Nanobody variants against a DUF5678 domain-containing protein

The target is a DUF5678 domain-containing protein from Paenibacillaceae.

Target sequence, possibly one domain of the protein: MSDLRWNEVQERFPNEWVVFEATKAYSKEGQRYIEEMTVIDVFEDSSKALKRYSELHQQAPHREYCFFHTSRPEVVARERYMGIRGPR

Starting nanobody, numbered sequentially along the chain: QVQLQESGGGLVQAGGSLRLSCTTSGFISSILALSWFRQAPGEEREFVGRIILSDGSTRYADSVKGRFTISRDNAKNTFYLQMNSLKTEDTAVYYCAAFSRSTQYDYWGQGTQVTVSS

Modelled complex:
């Protein structure tokens, strides 16, 4: 396995917004669980991450792009709202 | 392959300054970020700061913000960590790391010791 798990992303880029492509994921009970990912870009600012995500999604809507803040303990979301999760 | 070598560590009194260097060799075109971490004996490795290679943006851990600065010299393939106003709690082995977009291209130096005496 050459892709990253979320804990590895959190260790590399603490307190950052990370834009990534899910490379191993599954769905269970309406939730999408992302196990592995490839990092695309890293930002301090959520608005820059959203802009980057929007560009990627526009160009390739079939690819599973997401962005999450590394303060979140897991990369899990309701399937139809994948892509945006920040610190709360 | 990317190879990283830290240098510039040593013994310094509190309030003093040091500049660490991280010299890179090999192909860094796939590298997203160059980061500094530190580890004191018996503690887990702690993030210090990072520079994003594409745009030069930096971010620092709160414990070092305003005292430490990361810069690069592309002509020398070298990144610097300028450490000012050093405190005894900054004593650690300092590592530079180069992170790609996947685990396949995760590179670490061997570390350089910084010791801050009161």
């Amino acid at each position: 396995m050459s892709d990253l798990r979320w804990n590895e992303v959190q260790e590399r880029f603490p307190n950052e917004w990370v834009v990534f492509e899910a490379t191993k994921a599954y769905s269970k009970e309406g939730q999408r669980y992302i196990e592995e990912m490839t990092v695309i870009d890293v930002f301090e600012d959520s608005s820059k991450a959203l802009k980057r995500y929007s560009e990627l999604h526009q160009q390739a809507p079939h690819r599973e792009y997401c962005f999450f803040h590394t303060s979140r303990p897991e990369v899990v979301a309701r399937e139809r709202y994948m892509g945006i999760r920040g610190p709360r | 392959q990317v190879q990283l070598q830290e240098s510039g560590g040593g013994l310094v009194q509190a309030g003093g300054s040091l500049r660490l260097s991280c010299t890179t060799s090999g192909f860094i075109s796939s590298i997203l970020a160059l980061s500094w971490f530190r580890q004191a004996p018996g503690e887990e490795r702690e993030f210090v700061g990072r520079i994003i290679l594409s745009d030069g943006s930096t971010r620092y851990a709160d414990s070092v913000k305003g005292r430490f600065t990361i810069s690069r010299d592309n002509a020398k393939n070298t990144f610097y960590l300028q450490m000012n106003s050093l405190k005894t709690e900054d004593t650690a082995v300092y590592y530079c790391a180069a992170f790609s977009r996947s685990t396949q291209y995760d590179y670490w130096g061997q570390g350089t010791q910084v010791t801050v005496s009161s």

Every structure and every change in binding described here is a prediction, not a measurement.

Round 1 combines R50Y in the binder's CDR2 with F99D, R101H and T103S in CDR3. The variant's predicted affinity sinks far below that of the starting design, which remains the current lead. In the lead, Arg50 forms a salt bridge with target Glu16, Phe99 rests against target Arg12 and Phe13, and Arg101 hydrogen-bonds to the target backbone at Val39 and Ile40. Thr103 only grazes the surface. The variant cannot be placed reliably on the target. Losing a charge pair and putting a carboxylate in place of a packed ring are both plausible causes.

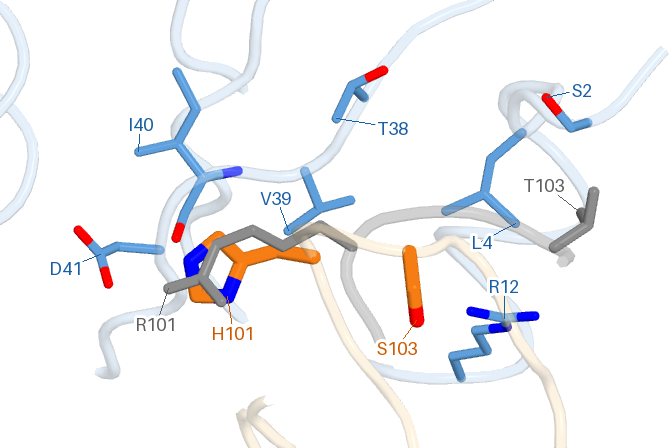
T103S and R101H laid onto the lead's pose, with old side chains in gray, new ones in orange and target residues, including Arg12, Val39 and Asp41, in blue. Each close-up shows one of several predicted models, with close polar atoms joined by dashes; the discussion ignores those that don't recur across predictions.

Round 2 makes F99I and S102D in CDR3. The computed effect is strongly unfavorable for binding, and no dependable binding mode emerges. Isoleucine keeps position 99 hydrophobic but lacks the flat ring that lies against target Arg12 and Phe13. Ser102 sits lightly beside target Ser2, Asp3 and Leu4, so an aspartate there could also be repelled by Asp3.

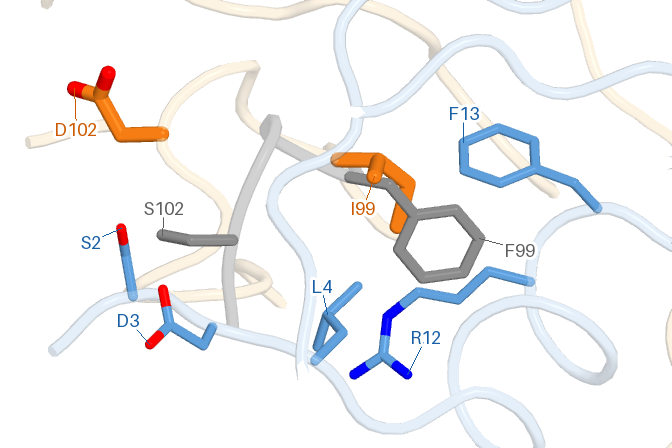
F99I and S102D with target Ser2, Asp3, Leu4, Arg12 and Phe13.

Round 3 tests S30G alone, in CDR1. Modeling suggests that the binder retains about the same affinity, and the mutation is not carried forward. Neither serine nor glycine makes a lasting contact with the target here, which fits the neutral result.

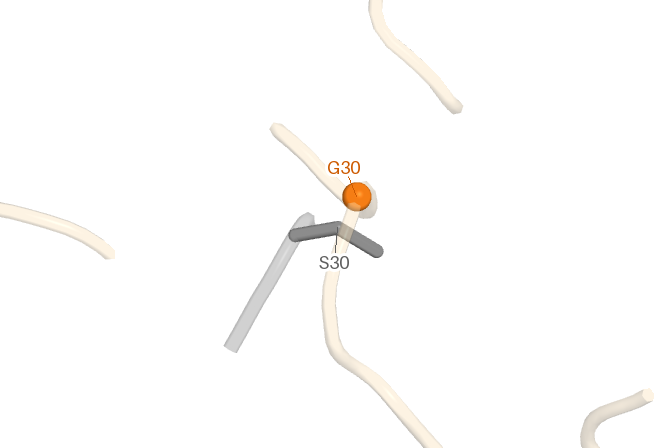
S30G, with no target residue near enough to draw.

Round 4 brings together S57Y in CDR2 and F99Y, S102T and D106L in CDR3. This variant is one to drop, predicted to bind far worse, and its position on the target is uncertain. In the lead, Asp106 forms a salt bridge with target Arg12, which leucine cannot do. Tyrosine keeps the ring at position 99 but adds a hydroxyl that needs room and a partner. Since Ser57 and Ser102 make little or no contact, the two changes around target Arg12 are the likelier causes.

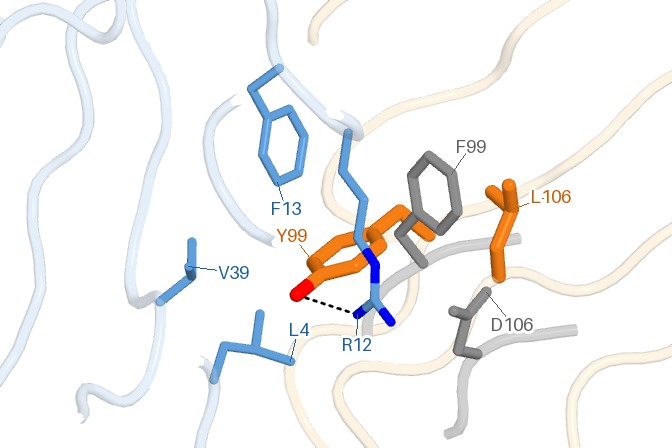
F99Y and D106L with target Leu4, Arg12, Phe13 and Val39.

Round 5 introduces I52M in CDR2 and F99V, R101W and T103L in CDR3. The binder is predicted to lose much of its affinity, with no convincing complex. Ile52 only brushes target Val42, and Thr103 is similarly peripheral. The other mutations alter central contacts: valine offers target Arg12 and Phe13 less surface than phenylalanine, and tryptophan sets a rigid, bulky ring where Arg101 meets the target strand at Val39.

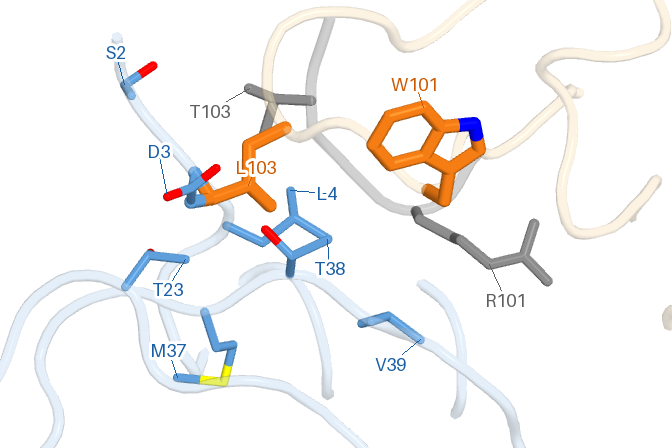
R101W and T103L with target residues including Leu4, Met37, Thr38 and Val39.

Round 6 makes the single CDR2 mutation G56S. It is flagged as probably tighter than the current lead in the prediction, and becomes the new lead. Position 56 has no persistent target contact before or after, so contacts do not explain the gain. Serine allows fewer backbone conformations than glycine and may steady the loop.

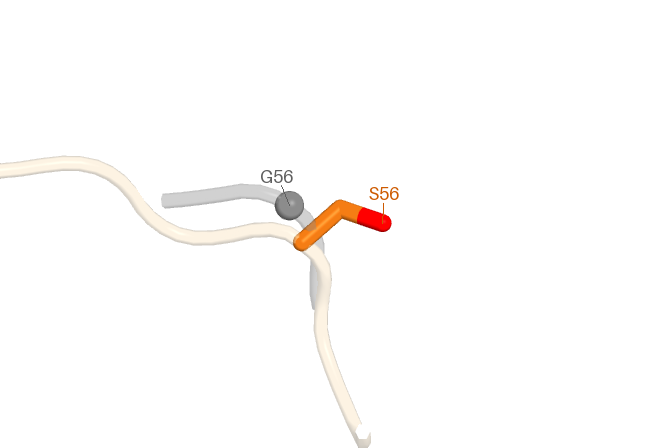
G56S, with no target residue close enough to show.

Round 7 pairs A33G in CDR1 with S102L in CDR3. The variant's predicted affinity falls far below that of the current lead, and its placement is unreliable. Ala33 lies against target Phe13, and glycine removes its methyl group while loosening the backbone. Leucine adds bulk where Ser102 skims target Asp3, Leu4 and Arg12. This round alone cannot separate the two effects.

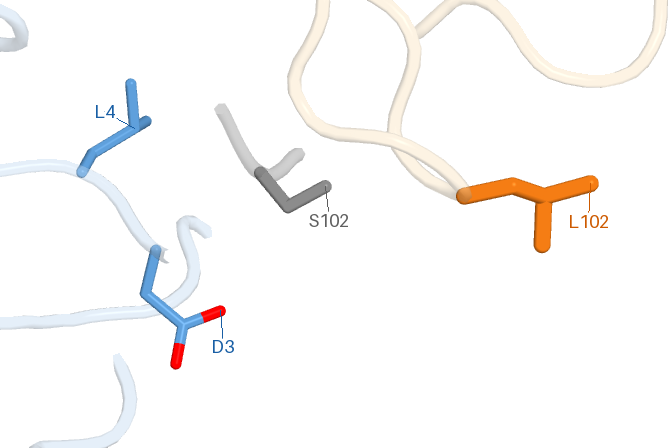
S102L laid onto the lead's pose, beside target Asp3 and Leu4.

Round 8 repeats S30G, now with Ser56 present. The predicted effect is unfavorable for binding, and the lead stands. Position 30 again makes no steady contact, leaving the loss unexplained. The same mutation is neutral in round 3, so its effect appears to depend on the rest of the binder.

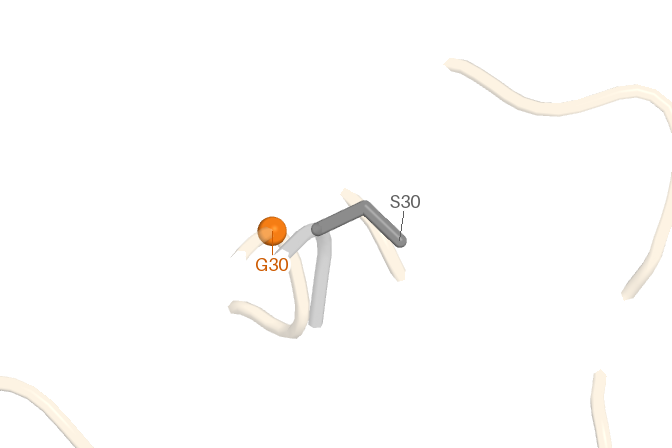
S30G in the Ser56 background, with no target residue in range.

Round 9 combines S30G and S102L. Modeling suggests that the binder gains affinity, and both mutations enter the current lead. Gly30 stays off the target, while Leu102 just reaches target Met1 instead of the Asp3, Leu4 and Arg12 that serine skimmed. The larger changes are elsewhere. Binder Phe99 adds packing against target Leu4 and Val39, and binder Leu32 moves from target Val39 to Asp41. Binder Ala33 leaves target Phe13, and the backbone of binder Ser100 loses its hydrogen bond to target Arg12.

The pair may reseat the loops so that Phe99 is more fully enclosed. As S30G alone is unfavorable in this background, the gain seems to need Leu102, either by itself or together with Gly30.

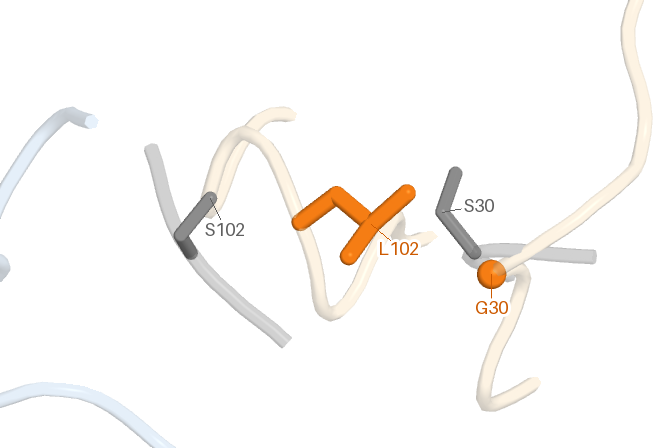
S102L and S30G, with the old binder laid onto the new pose and no target residue near enough to draw.

Round 10 tries I52V in CDR2 with F99A in CDR3. The variant is dropped, being expected to bind far worse, and it has no well-defined pose. Ile52 makes only glancing contact with target Val42, whereas Phe99 now lies among target Leu4, Arg12, Phe13 and Val39. Alanine would leave most of that space empty, which is the likelier source of the loss.

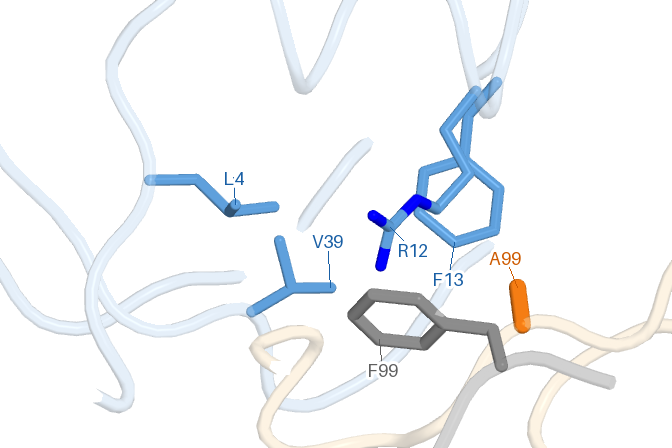
F99A with target Leu4, Arg12, Phe13 and Val39.

Round 11 tests L53V alone, in CDR2. The binder is predicted to keep roughly the same affinity, and the lead is unchanged. Neither side chain engages the target consistently, so shortening this aliphatic residue has no evident contact to gain or lose.

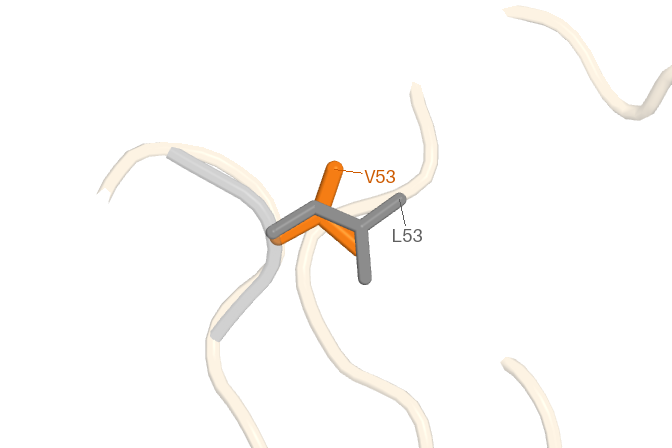
L53V, with no target residue close enough to appear.

Round 12 combines the reversions G30S and S56G with L53V and the CDR3 mutation Y105Q. The prediction flags it as probably looser than the current lead, and it is set aside. None of these positions holds a stable contact, yet the interface shifts. Binder Leu32 picks up target Ile40, and binder Ile52 picks up target Glu16 and Val42. Meanwhile target Pro14 loses both its packing with framework Phe47 and its backbone hydrogen bond from binder Arg59. Undoing the favorable G56S may contribute, although it is not isolated here.

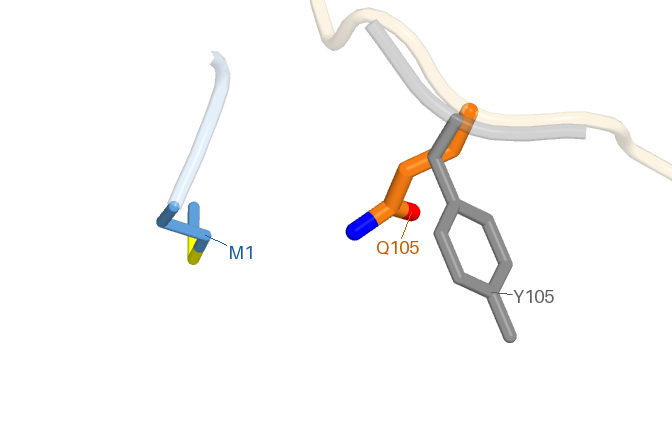
Y105Q with target Met1.

Round 13 makes Q104V and D106Q in CDR3. The variant's computed affinity sinks far below that of the current lead. In the lead, Gln104 lies against target Ser2, Leu4, Thr38 and Val39 and hydrogen-bonds to the Val39 backbone. The shorter, nonpolar valine keeps Ser2 and Leu4 and makes a backbone hydrogen bond to target Arg12, but no longer reaches the strand. Gln106 still touches Arg12 but has no charge for the salt bridge. Either lost polar interaction could matter.

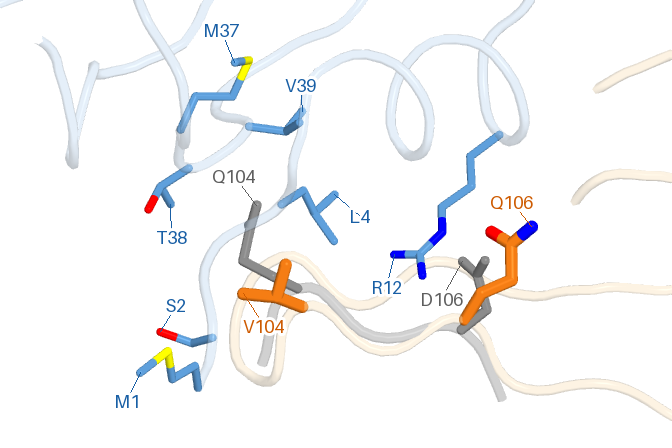
Q104V and D106Q with target residues including Ser2, Leu4, Arg12, Thr38 and Val39.

Round 14 combines L53V and R59L in CDR2 with Y105Q and D106Y in CDR3. The predicted effect is favorable for binding, and all four pass into the current lead. Leu59 stays against target Glu16 and Glu44, giving up arginine's salt bridge to Glu16, its hydrogen bond to the Pro14 backbone and its contact with Asn15. Tyr106 still lies against target Arg12 and replaces the salt bridge with a hydrogen bond to that residue's backbone. Gln105 grazes target Met1, Val53 stays clear, and binder Phe99 loses target Leu4.

These salt bridges therefore look replaceable. A tyrosine ring offers a broad face to an arginine side chain, and target Glu16 still pairs with binder Arg50, which may explain why the exchange is affordable. No single mutation can be credited.

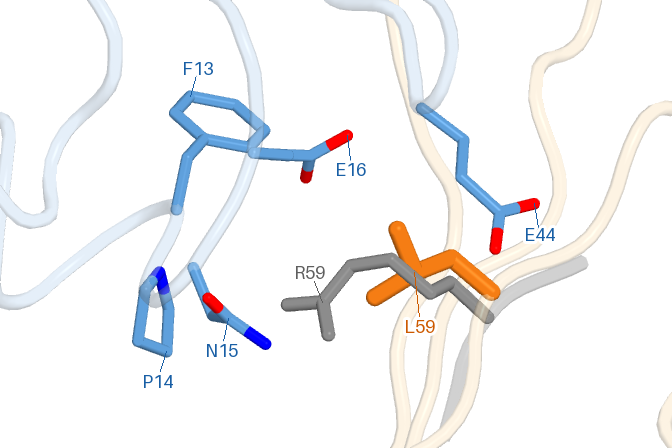
R59L with target Phe13, Pro14, Asn15, Glu16 and Glu44.

Round 15 introduces R101Y and T103L in CDR3. Modeling suggests a large loss of affinity and gives no trustworthy pose. In the current lead, Arg101 hydrogen-bonds to the backbone of target Ile40 and forms a salt bridge with Asp41. Tyrosine has neither the charge nor the flexible reach that suits this acidic spot. Thr103 only brushes target Met1 and Ser2, so R101Y is the stronger suspect.

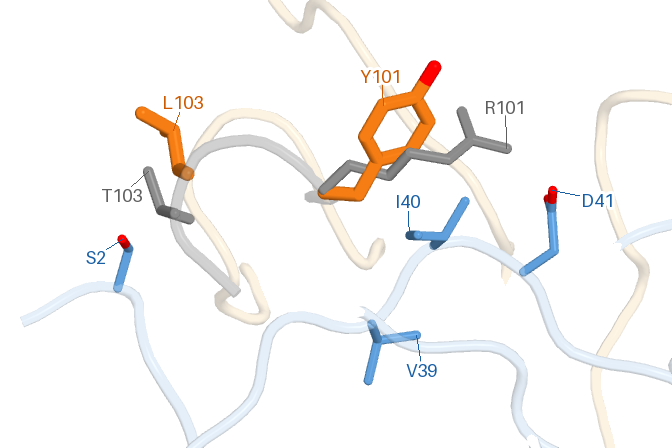
R101Y and T103L laid onto the lead's pose, with target Ser2, Val39, Ile40 and Asp41.

Round 16 combines S57Y and Y106L with the reversions L59R and Q105Y. It is a variant to drop, predicted to bind far worse. Arg59 regains the salt bridge with target Glu16 and hydrogen-bonds to the Asn15 backbone, and binder Arg50 adds contacts with target Arg12, Phe13 and Glu16. Neither Tyr57 nor Tyr105 holds a contact. Leu106, however, scarcely reaches target Arg12 and lacks tyrosine's hydrogen bond. That weaker hold may outweigh the added contacts, though an indirect cost from Tyr57, also present in round 4, cannot be excluded.

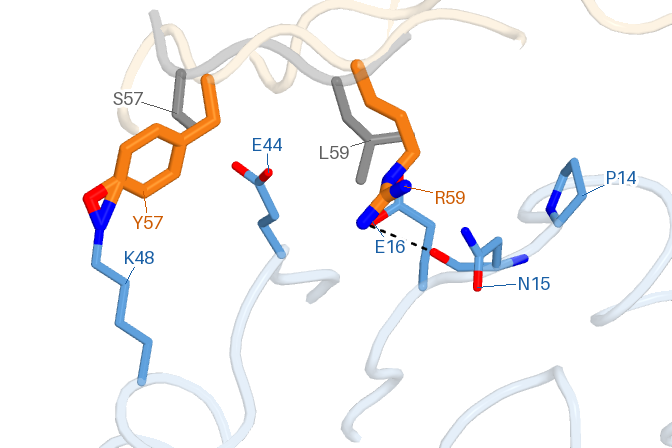
L59R and S57Y with target Pro14, Asn15, Glu16, Glu44 and Lys48.

Round 17 tests Q104F alone, in CDR3. The binder is predicted to lose much of its affinity and cannot be placed with confidence. Gln104 fits among target Ser2, Leu4, Thr38 and Val39, bonding to the Val39 backbone and, through its own backbone, to target Arg12. Phenylalanine has no side-chain amide and may be too bulky. Together with valine in round 13, this suggests that the site favors a slender side chain with a polar tip.

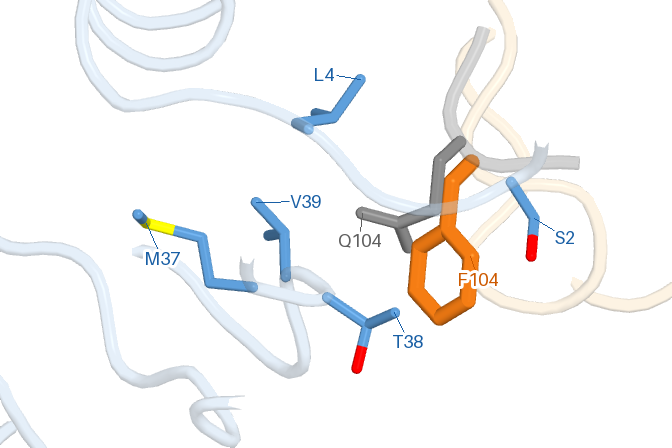
Q104F laid onto the lead's pose, with target Ser2, Leu4, Met37, Thr38 and Val39.

The best design overall is the lead from round 14, carrying S30G, L53V, G56S, R59L, S102L, Y105Q and D106Y. It is predicted to bind far better than the start, with a confidently modeled interface.

Final sequence: QVQLQESGGGLVQAGGSLRLSCTTSGFISGILALSWFRQAPGEEREFVGRIIVSDSSTLYADSVKGRFTISRDNAKNTFYLQMNSLKTEDTAVYYCAAFSRLTQQYYWGQGTQVTVSS

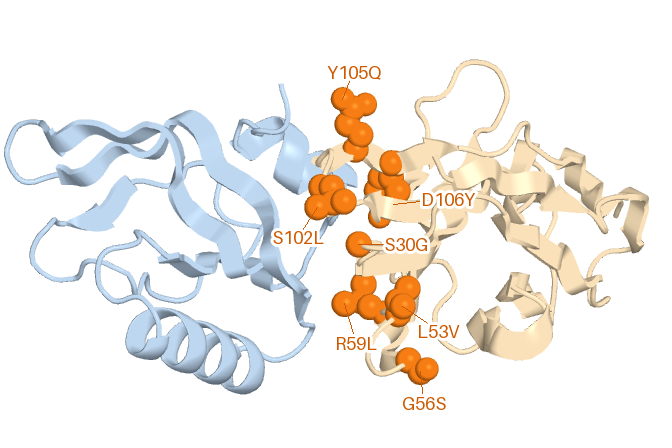
The whole final complex, with the target in pale blue, the binder in pale orange and side chains that differ from the start as orange spheres.

The predictions favor a binder whose CDR3 spans the target's Arg12 and Phe13 and its strand from Thr38 to Asp41. Phe99 supplies aromatic packing, Arg101 a positive charge for target Asp41 and a hydrogen bond to the strand backbone, and Gln104 an amide that reaches the backbone of target Val39. Position 106 does best with a side chain that both lies against target Arg12 and bonds to it, as tyrosine does in the best design and aspartate in earlier leads. Outside CDR3, Leu32 rests on target Asp41, Phe47 on target Pro14, and Arg50 pairs with target Glu16, while an uncharged leucine suffices at position 59. Ser56, and Gly30 together with Leu102, are also favored, apparently through indirect effects.

The predictions argue against phenylalanine at 104. With less certainty, because these mutations only appear in combination, they also argue against valine at 104, any of the tested replacements for Phe99, aromatic residues at 101, and leucine or glutamine at 106.